Designing a minibinder for fructose import ATP-binding protein FrcA

Target, FrcA: MSTFEATNPGAQGRAPGLAPDPTPGLAPEPTPVLAARNLVKRYGHVTALDGADFELLPGEILAVIGDNGAGKSSLIKVLSGAVRPDEGEMFLDGKQVNFRGPLDARAQGIETVYQDLAVAPAMTITENLFLGRELFRPGFFGQAFHLLDKRRMLAEANAHMASLKIGIRSMKQAVETLSGGQRQGVAVARSAAFARHVVIMDEPTAALGVKESNMVLELIGRVRDKGLPVILISHNMPHVFEIADRIHIQRLGRRVALVNRRDIDMNHAVAVMTGAATLQ

Starting binder: SDKKENAEEFLRISSEFLDLLRKKKYAEAYKKFYDLEHLFKTIKTFNDDDDDEELEEIRREFKRVVRKLRR

A model of the two together, with the target as the first chain:
């Protein structure tokens, strides 16, 4: 049910654009937060995406896996607005979108966790969390001179980090003094603080040790549990199988499978990823 | 191309940011800086060539922008 209904091709995606009203008495089927149909992207003679479909449901962690050359990077570039597809359609909360660039995608609620967290390593955790979203003091002087409300920003940063159970000793600590896992936690927290629709996480546990990876995976789970859907790109199959709700398997520029994580084991997923097996 | 368009947008917004700083419009400048950070990270993350001269120009300009912000 879930996979087949979610994979209905774009041939019907525009005609009325919507499925009939749900049948009463059946479990509700969620509308995808982000969907794409028949994405095509070419770079000269190379077709990086060749009819790629995508869907992300509310409140889920969707892992995107695939071998090198499967089109994972190109898919994420398109979904994040970094490049425009040559063909195909994208939908955000069921409404068609055409991102003009990465800033447009972010303005519409698609946040990305980047590996290079700190723009200024000497900036504090609070300063990093509120960059571009700084709070100004109320009153005549605060408004007239755009004076920062550092106390309020610190209080909100503490509350946000506490809600995600991120154990930081001081929000006044400079980001450069943090461990790799702590820095990654701040990056996830920053993206989760103001995300409206989707958070994209590209290899968020790469370069971390076992303990720090586990902390980041738990944090990603808490982000999902607060209601934010997550797109997880990872080559670490144990991590994918630990936290993903569904798995999108990319191969030869298209989605060859979309399955509930519980319906596939790691060996089978690898076999589909390499083309040694197929799923419908 | 999308790479060229992103780089051009970055340089345009960088000029706007520096102008806003000169005019002491700090709230608007911070918002422009947030956009610059996002564009820079997107361009850097998806650049396939470490020797790309355009990327190095963007890196130099971003360092200049960061230095002005710390002031």
């Amino acid at each position: 049910m879930s996979t087949f209904e979610a994979t209905n091709p774009g041939a019907q995606g525009r005609a009325p654009g919507l499925a009939p009203d749900p049948t009463p008495g059946l479990a509700p089927e969620p509308t995808p937060v982000l969907a794409a149909r028949n994405l095509v992207k070419r770079y000269g003679h190379v077709t990086a995406l060749d009819g790629a479909d995508f869907e992300l449901l509310p409140g889920e962690i969707l892992a995107v896996i695939g071998d090198n050359g499967a089109g994972k990077s190109s898919l994420i570039k398109v979904l994040s607005g970094a490049v425009r597809p040559d063909e195909g359609e994208m939908f955000l909360d069921g409404k068609q979108v055409n991102f003009r660039g990465p800033l447009d995608a972010r303005a519409q609620g698609i946040e990305t966790v980047y590996q290079d967290l700190a723009v200024a390593p000497a900036m504090t955790i609070t300063e990093n969390l509120f960059l571009g979203r700084e709070l100004f003091r109320p009153g005549f002087f605060g408004q007239a001179f755009h004076l920062l409300d550092k106390r309020r920003m610190l209080a909100e940063a503490n509350a946000h980090m506490a809600s995600l159970k991120i154990g930081i000793r001081s929000m006044k600590q400079a980001v450069e003094t943090l461990s790799g896992g702590q820095r990654q936690g701040v990056a996830v927290a920053r993206s989760a603080a103001f995300a409206r629709h989707v958070v994209i996480m590209d290899e968020p546990t790469a370069a971390l040790g076992v303990k720090e990876s586990n902390m980041v995976l738990e944090l990603i789970g808490r982000v999902r549990d607060k209601g934010l859907p997550v797109i997880l790109i990872s080559h670490n199959m144990p991590h994918v199988f630990e936290i993903a709700d569904r798995i999108h398997i990319q191969r030869l520029g298209r989605r060859v499978a979309l399955v509930n994580r519980r319906d596939i084991d790691m060996n089978h997923a690898v076999a589909v990823m390499t083309g040694a097996a197929t799923l419908q | 191309s999308d790479k060229k368009e992103n780089a051009e947008e970055f340089l345009r917004i960088s000029s706007e940011f520096l102008d806003l700083l000169r005019k002491k419009k700090y709230a608007e400048a911070y918002k422009k800086f947030y956009d610059l950070e996002h564009l820079f990270k997107t361009i850097k993350t998806f650049n396939d060539d470490d020797d790309d001269e355009e990327l190095e120009e963007i890196r130099r300009e971003f360092k200049r922008v960061v230095r002005k912000l710390r002031r």

All structures and outcomes here are computed predictions, and none comes from an assay.

1. The first variant replaces A with M at position 27 and F with W at position 46, and it ranks lower than the starting design, which remains the template. In the binder's second helix, A27 rests against target F136 and H146, while F46 lies against target K77 and A82. Both replacements add bulk, so crowding is plausible, but the variant cannot be placed reliably and neither can be blamed individually.

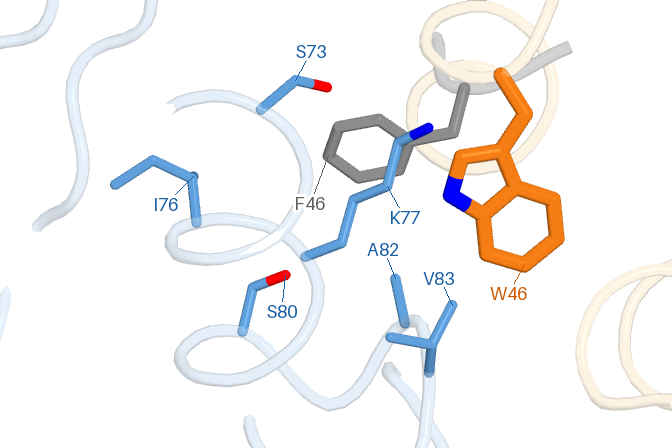
F to W at position 46 near target K77, A82 and V83, with the old side chain in gray, the new one in orange and target residues in blue. The close-ups each come from a single predicted structure, whose polar contacts are dashed; the text counts only contacts that most of the models share.

2. A to F at position 27, on its own, is predicted to weaken binding. An aromatic ring might seem a natural partner for target F136 and H146, yet the modelled binding mode becomes uncertain. The spot that accommodates alanine's methyl group probably lacks room for a ring.

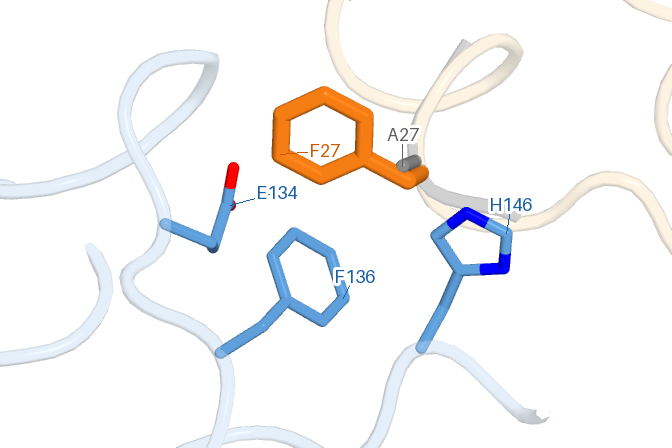
A to F at position 27, with the variant laid onto the template's pose, beside target E134, F136 and H146.

3. With Y to R at position 30, the design ranks far higher. Tyrosine merely leans against target E134, whereas arginine forms a salt bridge with it, and binder Y34 gains contact with target R190. A flexible, positive side chain appears to suit this acidic neighbor better than a neutral ring. This variant becomes the template.

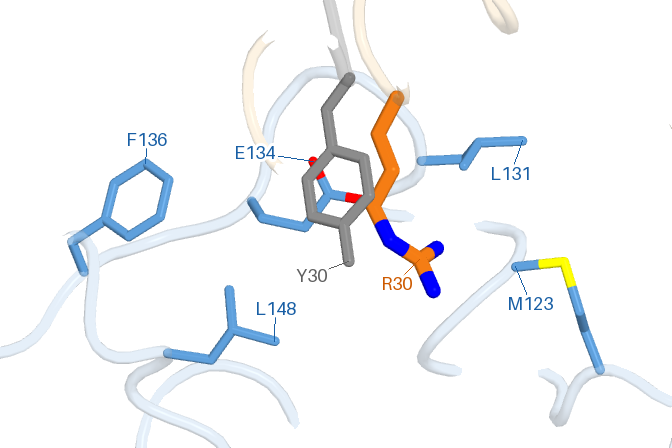
Y to R at position 30, with target L131, E134 and F136.

4. Replacing D with M at position 2, in the first helix, is predicted to diminish binding. Aspartate forms salt bridges with target K41 and R84, hydrogen-bonds to the R84 backbone and touches V83. Methionine lies against V83 and R84 but makes none of those polar interactions, which likely explains the loss. D2 stays.

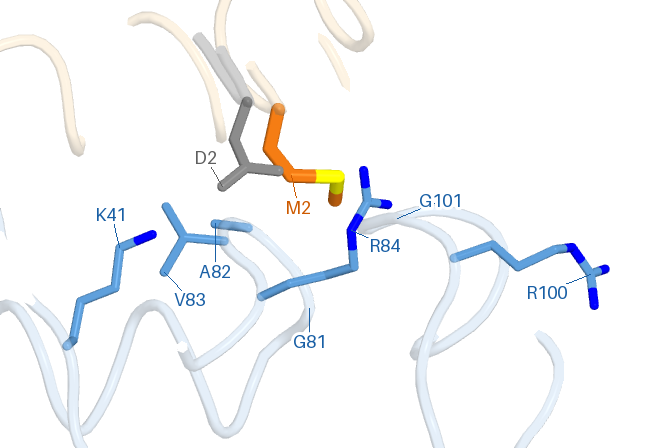
D to M at position 2, with target K41, V83 and R84.

5. Y to I at position 26 leaves the ranking essentially unchanged. Neither side chain makes a consistent contact with the target from this part of the second helix, so the template keeps its tyrosine.

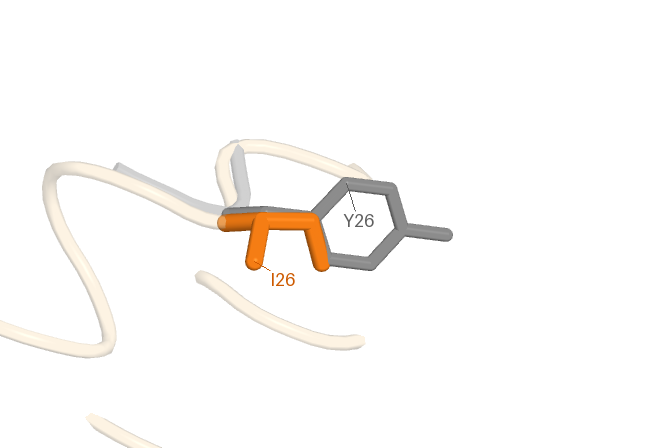
Y to I at position 26, with no target residue close enough to be drawn.

6. This variant combines N to H at position 6, A to P at position 27, K to R at position 31 and Y to R at position 34, and is predicted to strengthen binding. The first three preserve existing contacts: H6 with the target's A82 backbone and P102, P27 with F136 and H146, and R31 with G132. Position 34 changes most. Tyrosine lies among target R106, L131, G132, R133 and R190; arginine reaches F194 and forms a salt bridge with E111, though it sits near the like charges of R106 and R190. Elsewhere, binder T45 gains a backbone hydrogen bond to target K77, while binder D2 loses its bond to the R84 backbone. The new salt bridge is an appealing explanation, but no replacement is isolated. All four enter the template.

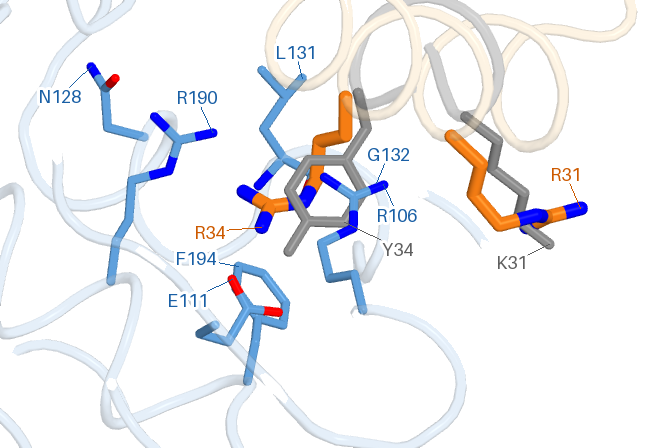
Y to R at position 34 and K to R at position 31, with target R106, E111, G132, R190 and F194.

7. R to V at position 30 is predicted to weaken binding greatly. Arginine touches target L131 and pairs with E134, while the short, branched valine contacts G132 and F136 instead. Binder R31 takes over the bridge to E134, but binder P27 loses target H146 and binder L69 loses target L131. A bridge from the neighboring position apparently cannot make up for the lost reach and charge, so R30 stays.

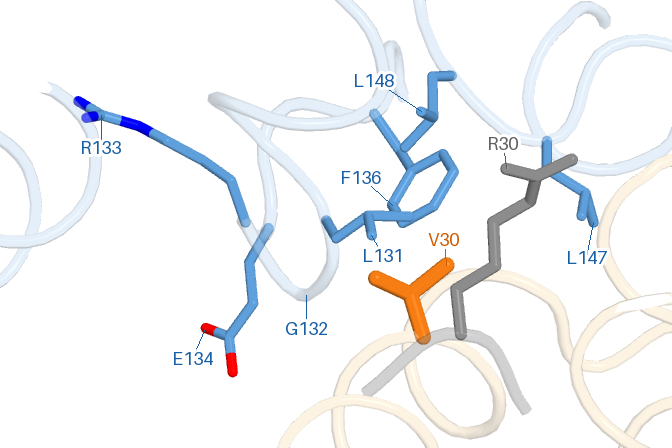
R to V at position 30, with target L131, G132, E134 and F136.

8. Next come R to W at position 30, F to L at position 33, R to E at position 34 and K to Y at position 44, which together rank far lower. No dependable complex is modelled, so only the old contacts offer clues. The replacements remove the positive partners of target E134, E111 and D116, and shrink the side chain that meets L131. Binder E34 might also repel target E111. Any of these could contribute, and the template is retained.

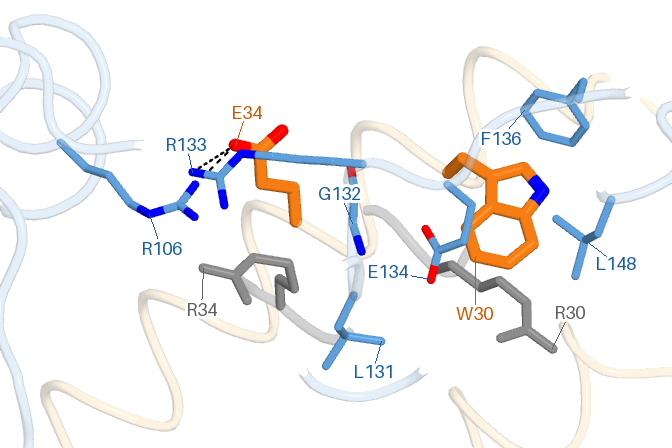
R to E at position 34 and R to W at position 30, with target R106, L131 and E134.

9. Pairing H to Y at position 38 with K to A at position 41 is predicted to boost binding. Like histidine, Y38 nestles against target P102, L103 and R106, but it also reaches Y114, and its hydrogen bond goes to the backbone of T112 instead of P102. A41 still touches target Y114 and removes a positive charge from beside R190. Binder T42 also gains a hydrogen bond to Y114. Better filling and less repulsion may both help, though their shares cannot be separated. Both replacements are carried forward.

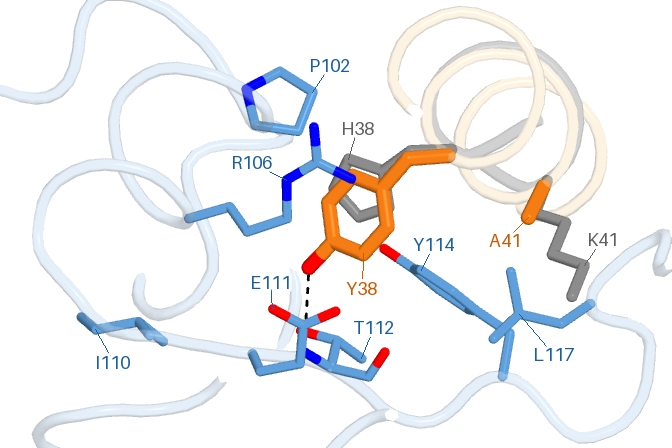
H to Y at position 38 and K to A at position 41, with target P102, R106, T112 and Y114.

10. Predicted binding hardly moves with R to K at position 70. Near the end of the third helix, either side chain only grazes target A122, and the charge is conserved. The template keeps R70.

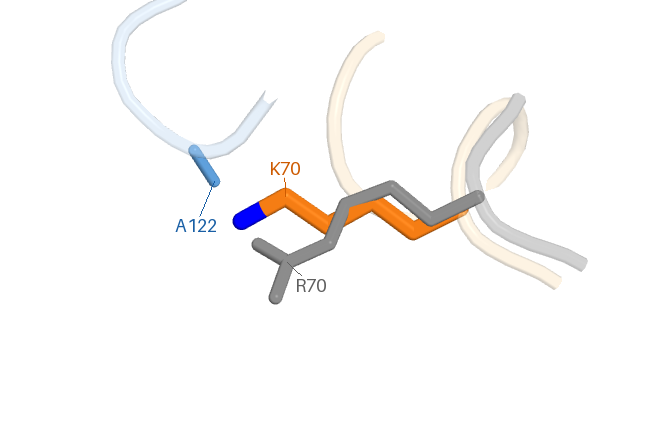
R to K at position 70, beside target A122.

11. E to F at position 37 ranks lower. Glutamate sits against target A118 and V119, hydrogen-bonds to the V119 backbone and forms a salt bridge with R190. Phenylalanine touches all of these plus L117, but can make neither polar interaction, and binder Y38 loses contact with target Y114. Despite its hydrophobic neighbors, this site seems to favor a carboxylate, and E37 stays.

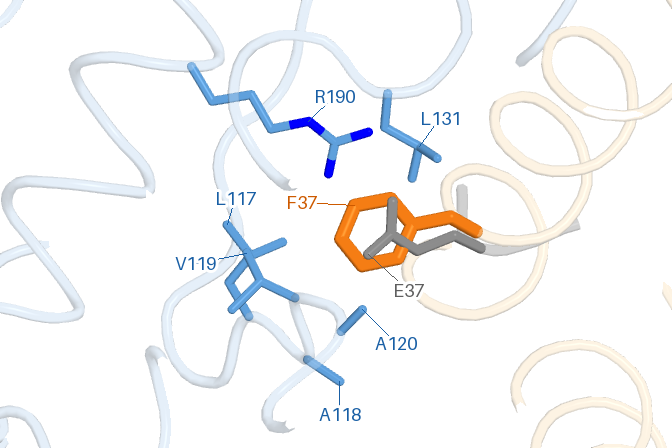
E to F at position 37, with target L117, A118, V119 and R190.

12. R to Q at position 34 together with T to M at position 42 is predicted to diminish binding. Glutamine avoids the like-charge approach to target R106 but gives up the E111 salt bridge and the F194 contact. Methionine still meets target A82 and P102, yet touches Y114 without threonine's hydrogen bond. The salt bridges from binder E5 to target R84 and binder D35 to target R106 also disappear. Either replacement could be responsible, and neither is kept.

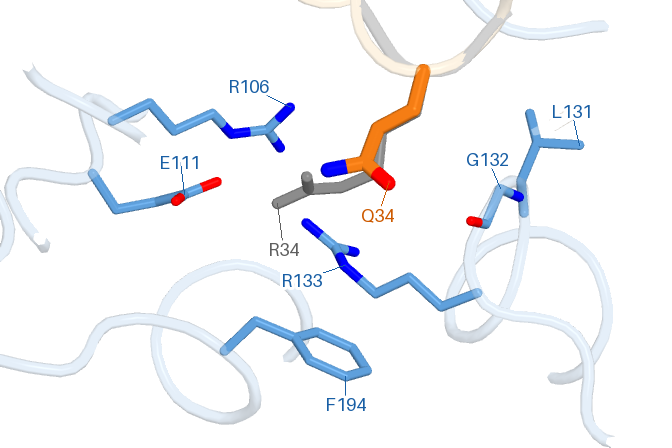
R to Q at position 34, with target R106, E111 and F194.

13. The variant with R to K at position 30 ranks about level with the template. Lysine lies against target L131 and shows no salt bridge with E134, so that particular bridge seems dispensable. Given the tyrosine and valine results, what may matter is a long, flexible, positive side chain in this area. R30 remains.

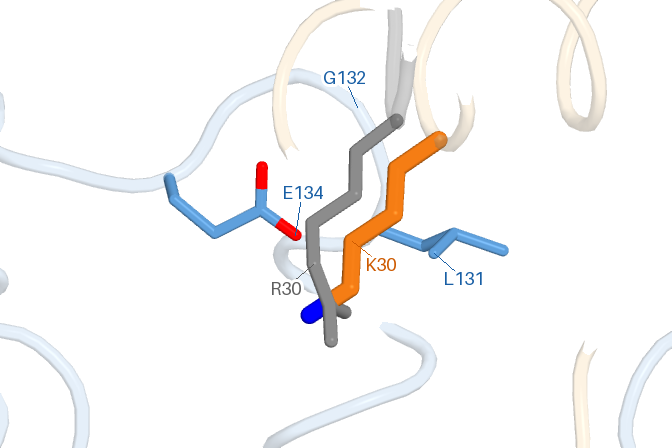
R to K at position 30, with target L131, G132 and E134.

14. Combining E to M at position 5, E to D at position 9, E to A at position 37 and Y to I at position 38 is predicted to weaken binding. M5 loses the salt bridge to target R84, and D9 loses a marginal contact with L103. A37 only brushes target A118, giving up V119 and R190. I38 retains target L103 and R106 but not P102, Y114 or the T112 hydrogen bond. Binder R34 also loses target E111 and F194. The cost cannot be assigned to any one replacement, and the template stands.

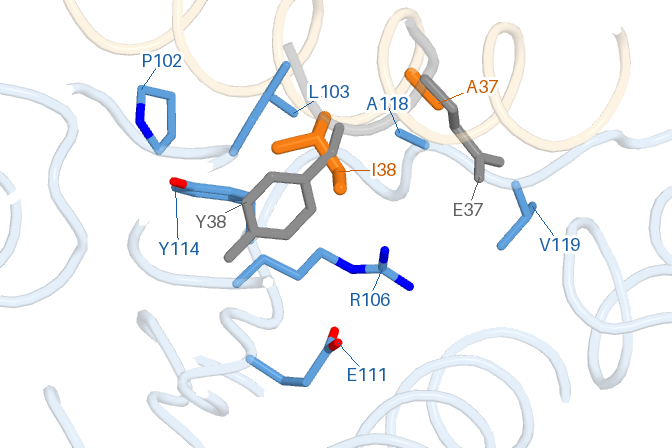
Y to I at position 38 and E to A at position 37, with target L103, R106, Y114, A118 and V119.

The best design is variant 9, which ranks far higher than the start and has a confidently predicted interface. It carries H6, P27, R30, R31, R34, Y38 and A41.

Final binder: SDKKEHAEEFLRISSEFLDLLRKKKYPEARRKFRDLEYLFATIKTFNDDDDDEELEEIRREFKRVVRKLRR

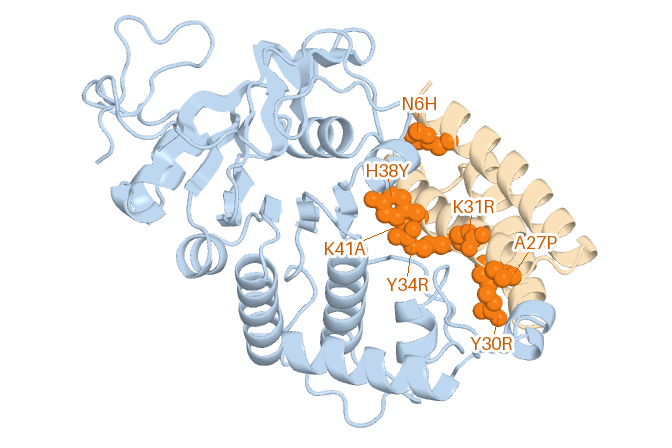
The final complex, with the target in pale blue, the binder in pale orange and side chains that differ from the start as orange spheres.

The predictions favor a binder whose second helix carries most of the interface, with charges matched to their local partners. Single replacements support a long, positive residue at position 30 near target E134, glutamate at 37 facing R190 and the V119 backbone, aspartate at 2 near K41, and a small residue at 27 against F136 and H146.

Combined replacements suggest, less firmly, arginine at 34 reaching target E111, tyrosine at 38 between P102 and Y114, a small neutral residue at 41, and threonine at 42 bonding to Y114. Binder E5, D35 and K44 pair with target R84, R106 and D116, and binder F33 and F46 supply aromatic contacts, though none is tested alone. Positions 26 and 70 look tolerant. The predictions argue against a bulky ring at 27 and against trading the charges at 2, 30 or 37 for hydrophobic side chains.